The target is the Terminal repeat-encoded protein, or possibly one domain of it.

Target sequence: MIKERITNILKRMTFEYFKVTEIDNNLPDMVEAEITNMITKQKHYIYFPYDMLERWYSYQNLKYNLVKEYILNNISEDYYSLKEDVWSNK

The binder is an antibody Fv, numbered sequentially along each chain. Starting design: VH: QVQLVQSGAEVKKPGASVKVSCKASGYIFIFHVFVWVRQAPGQGLEWMGDLYLLYDEIFYSENFKGRVTMTRDTSTSTVYMELSSLRSEDTAVYYCARDLEFRGAFSHWGQGTLVTVSS VL: DIQMTQSPSSLSASVGDRVTITCQASQDIYSRLSWYQQKPGKAPKLLIYYAKRLKDGVPSRFSGSGSGQDYTLTISSLQPEDFATYYCLQGRGSPRTFGQGTKLEIK

Every structure and every effect on binding described here was computed, not measured in an experiment.

## Trial 1: heavy-chain residues 101 and 104

Two swaps in CDR-H3 were made together: glutamate 101 to asparagine and glycine 104 to isoleucine. Glu101 had made only marginal contact with the target's Tyr70, and Gly104 had no steady partner. The predicted consequence of the pair was strengthened binding, and both swaps were carried forward. In the model, the Asn101 side chain hydrogen-bonded to the backbone of target Tyr45 and Tyr47 and lay against Tyr47, while its own backbone hydrogen-bonded to Asn74. Ile104 rested on Met30 and Tyr47. A likely reason is that a neutral polar group and a greasy one filled places where little had been touching, though the pair cannot be split.

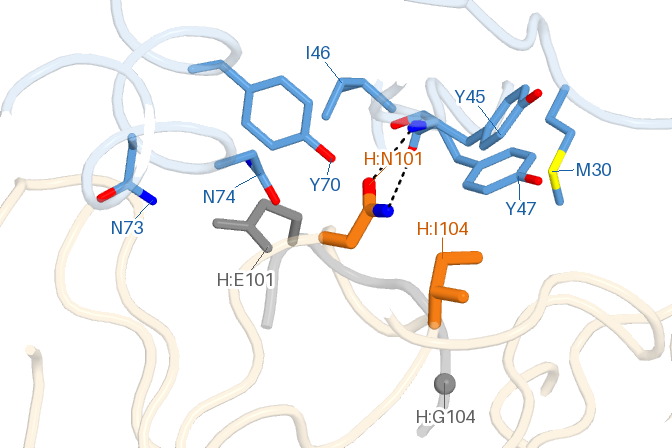
Close-up of the heavy-chain swaps glutamate 101 to asparagine and glycine 104 to isoleucine, with old side chains in gray, new ones in orange and target residues, including Tyr45, Tyr47 and Asn74, in blue. Throughout, dashed lines are the polar contacts of just the one model drawn; the text counts only contacts that most of the models share.

## Trial 2: heavy-chain residue 32

The next swap was histidine 32 to aspartate, in CDR-H1. His32 had hydrogen-bonded to target Asn73 and lain against it. In the presence of Asp32, binding to the target was predicted to be enhanced, and the swap joined the working design. Asp32 kept the hydrogen bond to Asn73 but not the packing. The contacts therefore do not explain the gain by themselves; perhaps a small, polar side chain is all that polar Asn73 needs.

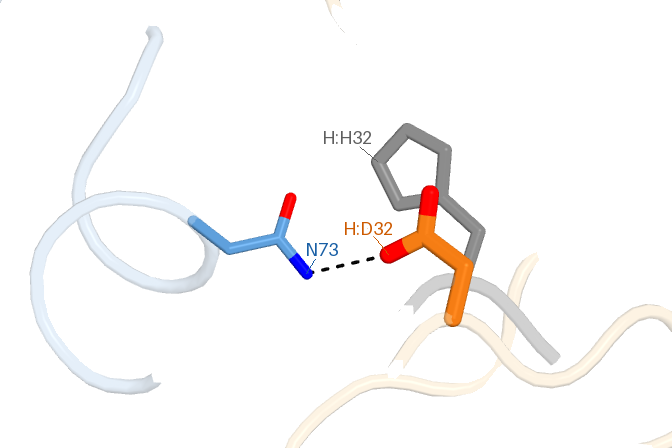
Close-up of the heavy-chain swap histidine 32 to aspartate, with target Asn73 drawn.

## Trial 3: light-chain residue 53

Here the swap was arginine 53 to valine, in CDR-L2. Arg53 had formed a salt bridge with target Glu32 and packed against Tyr45. As a variant of the working design, the Val53 mutant was predicted to be a much weaker binder, so the swap was dropped. The model gave no reliable placement for Val53 against the target. Valine carries no charge to offer Glu32, which probably accounts for much of the loss.

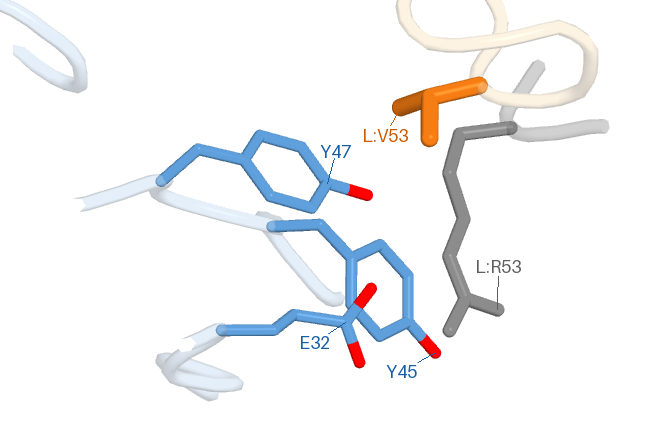
Close-up of the light-chain swap arginine 53 to valine, with target Glu32, Tyr45 and Tyr47 drawn.

## Trial 4: light-chain residues 49 and 50

Two neighboring aromatics were changed: tyrosine 49 to tryptophan, in the framework, and tyrosine 50 to phenylalanine, in CDR-L2. Tyr49 had hydrogen-bonded to the backbone of target Tyr45 and packed on Tyr45 and Tyr47; Tyr50 had covered Leu27, Met30 and Tyr47. The predicted consequence of the double swap was weakened binding, and the working design stood. Trp49 kept its packing but lost the hydrogen bond, and Phe50 no longer reached Leu27. Heavy-chain Asn101 also let go of Tyr47. The lost polar contacts may explain the drop, but the two swaps were not tested apart.

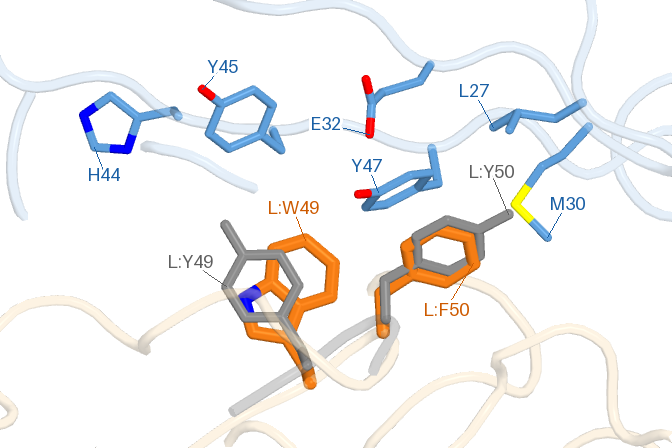
Close-up of the light-chain swaps tyrosine 49 to tryptophan and tyrosine 50 to phenylalanine, with target Leu27, Met30, Glu32, His44, Tyr45 and Tyr47 drawn.

## Trial 5: light-chain residues 53 and 92

This mutant combined arginine 53 to lysine with arginine 92 to lysine, the latter in CDR-L3. Arg53 had its salt bridge with target Glu32 and its packing on Tyr45; Arg92 had a salt bridge with Asp29. In the presence of both lysines, binding was predicted to be greatly diminished, and neither was kept. Lys53 held on to both of its contacts, while Lys92 was left with hardly any touch on Asp29. The lost salt bridge at 92 is the plainest suspect, though lysine at 53 could also have cost something the contacts do not show.

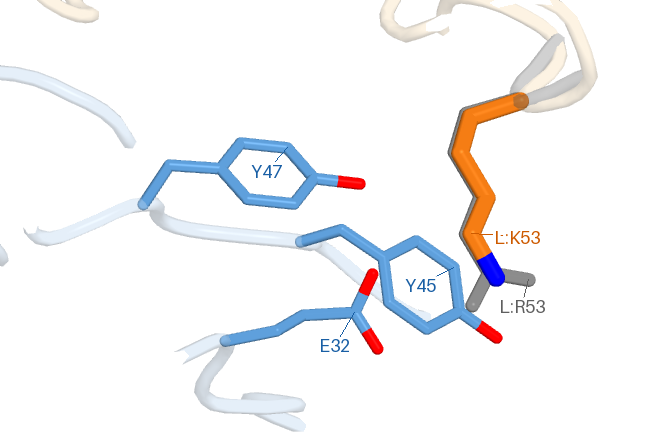
Close-up of the light-chain swap arginine 53 to lysine, with target Glu32, Tyr45 and Tyr47 drawn.

## Trial 6: heavy-chain residues 31 and 98

The swaps were phenylalanine 31 to tyrosine, in CDR-H1, and arginine 98 to glutamate, in CDR-H3. Phe31 had packed on target Leu66 and Tyr70, and Arg98 had hydrogen-bonded to Asn73. As a variant of the working design, this mutant was predicted to be a weaker binder, and it was set aside. Tyr31 stayed on Leu66 and gained packing and a hydrogen bond with Glu69, but Glu98 found no steady partner. The loss of Arg98's contact may have outweighed the gains at 31; this mutant alone cannot say.

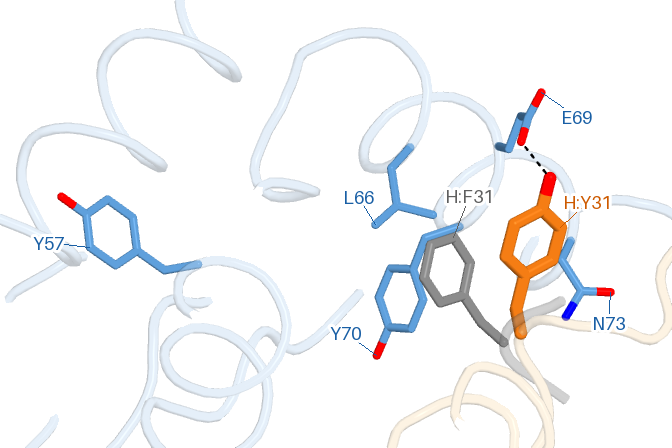
Close-up of the heavy-chain swap phenylalanine 31 to tyrosine, with target Tyr57, Leu66, Glu69, Tyr70 and Asn73 drawn.

## Trial 7: heavy-chain residue 98

Position 98 was then changed alone, from arginine 98 to serine. Arg98 still had its hydrogen bond to target Asn73. The predicted consequence was severely weakened binding, and the arginine stayed. Ser98 had no steady contact, and light-chain Arg92 lost its salt bridge with Asp29 as well. Serine is much shorter than arginine and uncharged, so it probably could not replace what the arginine did.

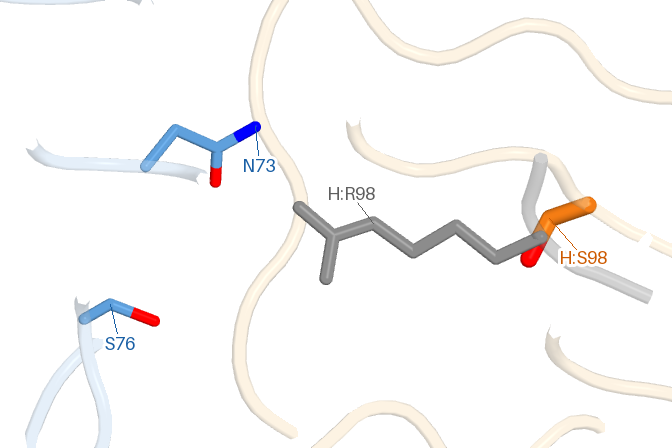
Close-up of the heavy-chain swap arginine 98 to serine, with target Asn73 and Ser76 drawn.

## Trial 8: light-chain residues 50 and 53

Two CDR-L2 swaps came together: tyrosine 50 to aspartate and arginine 53 to glycine. Tyr50 had lain across target Leu27, Met30 and Tyr47, and Arg53 had paired with Glu32 and packed on Tyr45. In the presence of both swaps, binding was predicted to be far poorer, and the working design was unchanged. Neither new residue could be placed dependably against the target. The mutant gave up an aromatic surface and a positive charge at once, a likely cause that cannot be divided between them.

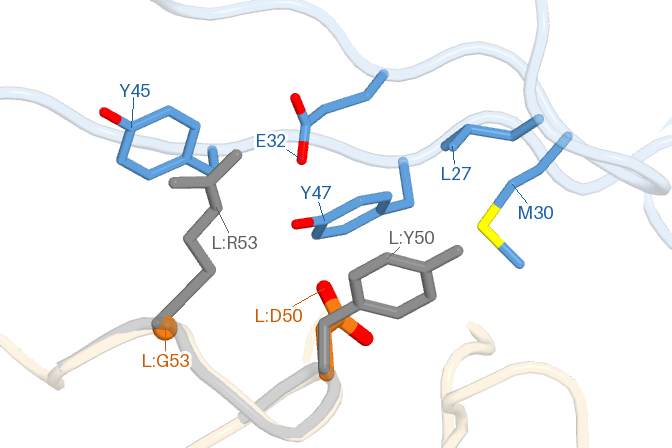
Close-up of the light-chain swaps tyrosine 50 to aspartate and arginine 53 to glycine, with the mutant laid onto the earlier design's pose and target Leu27, Met30, Glu32, Tyr45 and Tyr47 drawn.

## Trial 9: light-chain residue 32

The swap was arginine 32 to tryptophan, in CDR-L1. Arg32 had formed a salt bridge with target Asp29 and packed on Met30. As a variant of the working design, the Trp32 mutant was predicted to be a stronger binder, and it became the new working design. Trp32 hydrogen-bonded to Asp29 and spread over Asp29, Met30 and Pro49. On the heavy chain, Arg103 gained a salt bridge with Asp51. Tryptophan's broad aromatic surface probably suits Met30 and Pro49 well enough to repay the lost charge pair.

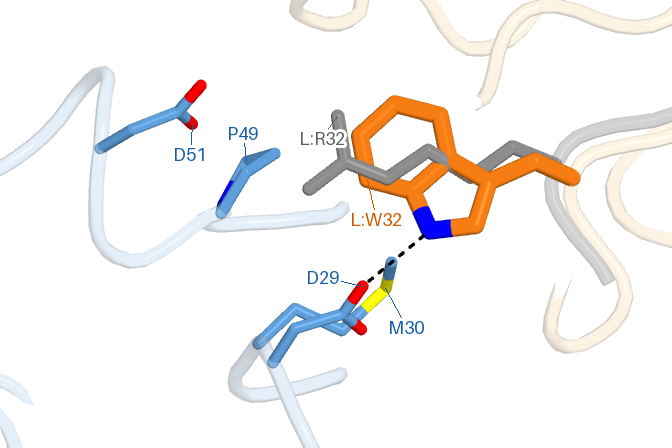
Close-up of the light-chain swap arginine 32 to tryptophan, with target Asp29, Met30, Pro49 and Asp51 drawn.

## Trial 10: heavy-chain residue 102

In CDR-H3, phenylalanine 102 was swapped to tyrosine. Phe102 had packed on target Pro49 and Met52. The predicted consequence was preserved binding, about level with before, and the swap was not carried forward. Tyr102 kept both packing contacts and added a hydrogen bond to Arg55. The extra hydroxyl seems to have been tolerated without a clear benefit.

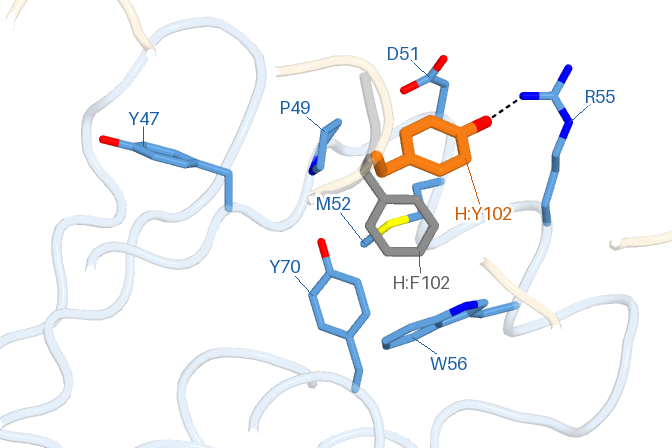
Close-up of the heavy-chain swap phenylalanine 102 to tyrosine, with target Tyr47, Pro49, Asp51, Met52, Arg55, Trp56 and Tyr70 drawn.

## Trial 11: heavy-chain residues 102 and 106

Phenylalanine 102 to tyrosine was tried again, now with phenylalanine 106 to isoleucine, also in CDR-H3. Phe102 had the same contacts as before, and Phe106 had none that were steady. In the presence of both swaps, binding was predicted to be enhanced, and both were carried forward. Tyr102 packed on target Pro49, Asp51 and Met52 and hydrogen-bonded to Asp51; Ile106 still touched nothing steadily. Since Tyr102 alone had made no clear difference, Ile106 or the combination seems to matter, but the contacts do not show how.

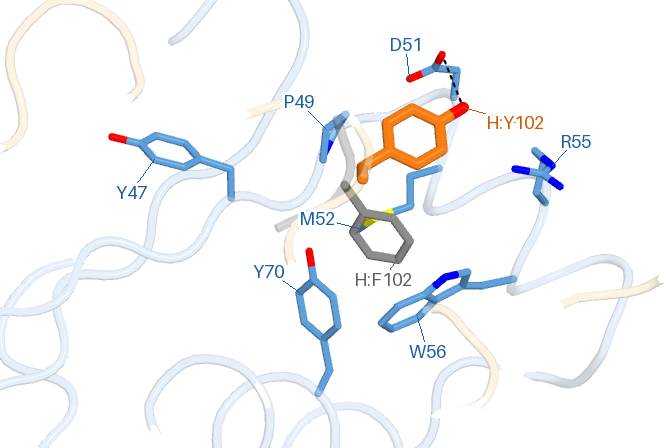
Close-up of the heavy-chain swap phenylalanine 102 to tyrosine, as made in this trial, with target Tyr47, Pro49, Asp51, Met52, Arg55, Trp56 and Tyr70 drawn.

## Trial 12: heavy-chain residue 29 and light-chain residue 53

One swap fell on each chain: heavy-chain phenylalanine 29 to tryptophan, in CDR-H1, and light-chain arginine 53 to glutamate. Phe29 had packed on target Leu66, Glu69, Tyr70 and Asn73. Arg53 had paired with Glu32, packed on Tyr45 and hydrogen-bonded to Tyr47. As a variant of the working design, this mutant was predicted to be a far weaker binder, and it was dropped. Trp29 kept only Glu69 and Asn73, and Glu53 sat close to Glu32. Repulsion between those two acids probably contributed, though Trp29 may have added to the loss.

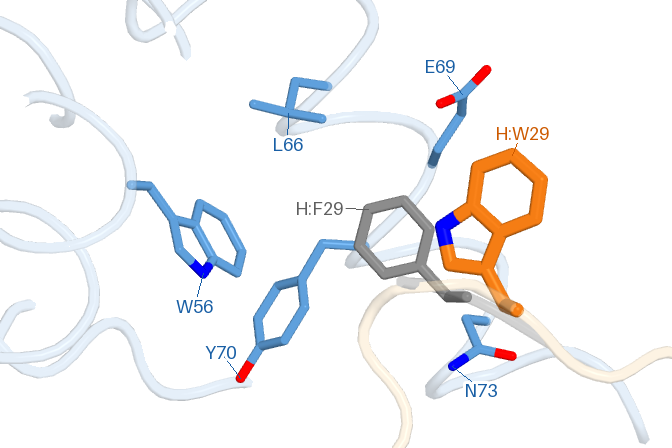
Close-up of the heavy-chain swap phenylalanine 29 to tryptophan, with target Trp56, Leu66, Glu69, Tyr70 and Asn73 drawn.

## Trial 13: heavy-chain residues 29 and 52

Phenylalanine 29 to tryptophan returned, paired with tyrosine 52 to phenylalanine in CDR-H2. Phe29 had its four packing partners, and Tyr52 had packed on target Arg55. The predicted consequence was weakened binding, and the working design stayed. Trp29 kept only Asn73, and Phe52 made little contact with Arg55. The larger ring at 29 may fit this surface poorly, but the change at 52 could share the blame.

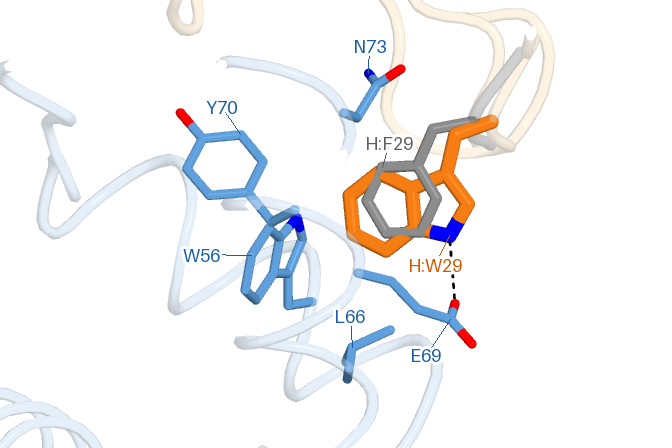
Close-up of the heavy-chain swap phenylalanine 29 to tryptophan, as made in this trial, with target Trp56, Leu66, Glu69, Tyr70 and Asn73 drawn.

## Trial 14: heavy-chain residues 102 and 104

Two CDR-H3 swaps were combined: tyrosine 102 to leucine and isoleucine 104 to methionine. Tyr102 had packed on target Pro49, Asp51 and Met52 and hydrogen-bonded to Asp51; Ile104 had packed on Tyr47. In the presence of both swaps, binding was predicted to be diminished, and neither was kept. Leu102 lost Asp51 but reached Trp56 and Tyr70, and Met104 touched Met30 as well as Tyr47. With contacts both lost and gained, the model offers no clear explanation.

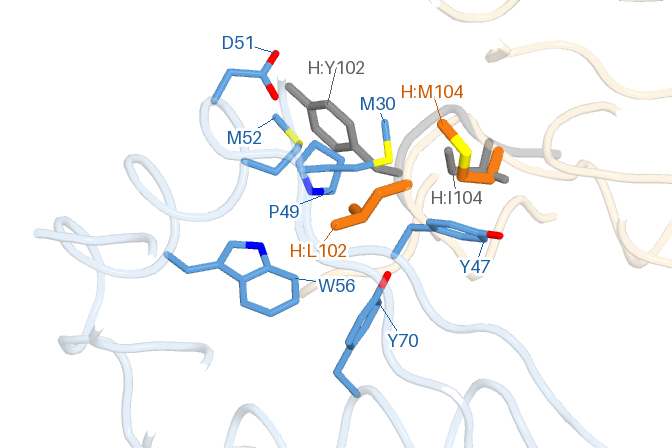
Close-up of the heavy-chain swaps tyrosine 102 to leucine and isoleucine 104 to methionine, with target Met30, Tyr47, Pro49, Asp51, Met52, Trp56 and Tyr70 drawn.

## Trial 15: heavy-chain residue 30 and light-chain residue 32

The swaps were heavy-chain isoleucine 30 to threonine, in CDR-H1, and light-chain tryptophan 32 to arginine. Ile30 had no steady contact; Trp32 had hydrogen-bonded to target Asp29 and packed on Met30 and Pro49. As a variant of the working design, this mutant was predicted to be a weaker binder, and it was not adopted. Arg32 formed salt bridges with Asp29 and Asp51 and kept the packing, while Thr30 touched nothing steadily. The whole pose shifted, however, and heavy-chain Phe29 came away from Leu66, Glu69 and Tyr70. That lost packing may explain the result, though neither swap can be singled out.

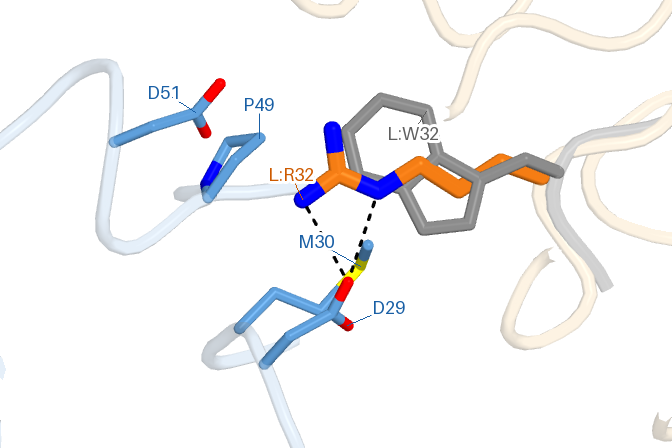
Close-up of the light-chain swap tryptophan 32 to arginine, with target Asp29, Met30, Pro49 and Asp51 drawn.

## The final design

The best design overall was the one from Trial 11, predicted to bind far better than the start. It carried heavy-chain Asp32, Asn101, Ile104, Tyr102 and Ile106, and light-chain Trp32.

Final design: VH: QVQLVQSGAEVKKPGASVKVSCKASGYIFIFDVFVWVRQAPGQGLEWMGDLYLLYDEIFYSENFKGRVTMTRDTSTSTVYMELSSLRSEDTAVYYCARDLNYRIAISHWGQGTLVTVSS VL: DIQMTQSPSSLSASVGDRVTITCQASQDIYSWLSWYQQKPGKAPKLLIYYAKRLKDGVPSRFSGSGSGQDYTLTISSLQPEDFATYYCLQGRGSPRTFGQGTKLEIK

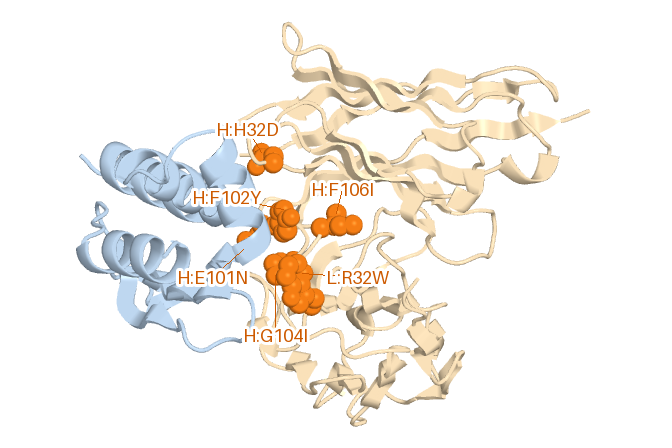
The whole final complex, with the target in pale blue, the binder in pale orange and the side chains that differ from the start as orange spheres.

## What this target wants from a binder

The predictions favor a positive charge facing the target's acidic Glu32. Light-chain Arg53 filled that role, and every mutant that replaced it was predicted to be far weaker. Valine showed this alone; lysine, glycine and glutamate came with other swaps. An acid there is especially hard to justify. Light-chain Arg92, opposite Asp29, also looks worth keeping, though lysine was tried there only in company.

Around Met30, Tyr45, Tyr47 and Pro49, the predictions favor broad aromatic side chains with some polar character: light-chain Trp32, Tyr49 and Tyr50. Heavy-chain Asn101 and Ile104 complete this patch, one polar and one greasy.

On the helices, heavy-chain Phe29 and Phe31 cover the surface around Leu66. Tryptophan at 29 is best avoided, with the caution that it never appeared alone. Near Asn73, small, polar Asp32 was favored. Arg98 should stay: serine alone was costly, even though the final complex shows no steady contact for that arginine. At 102, phenylalanine and tyrosine were about equal when compared directly, and the benefit seen with Ile106 remains unexplained.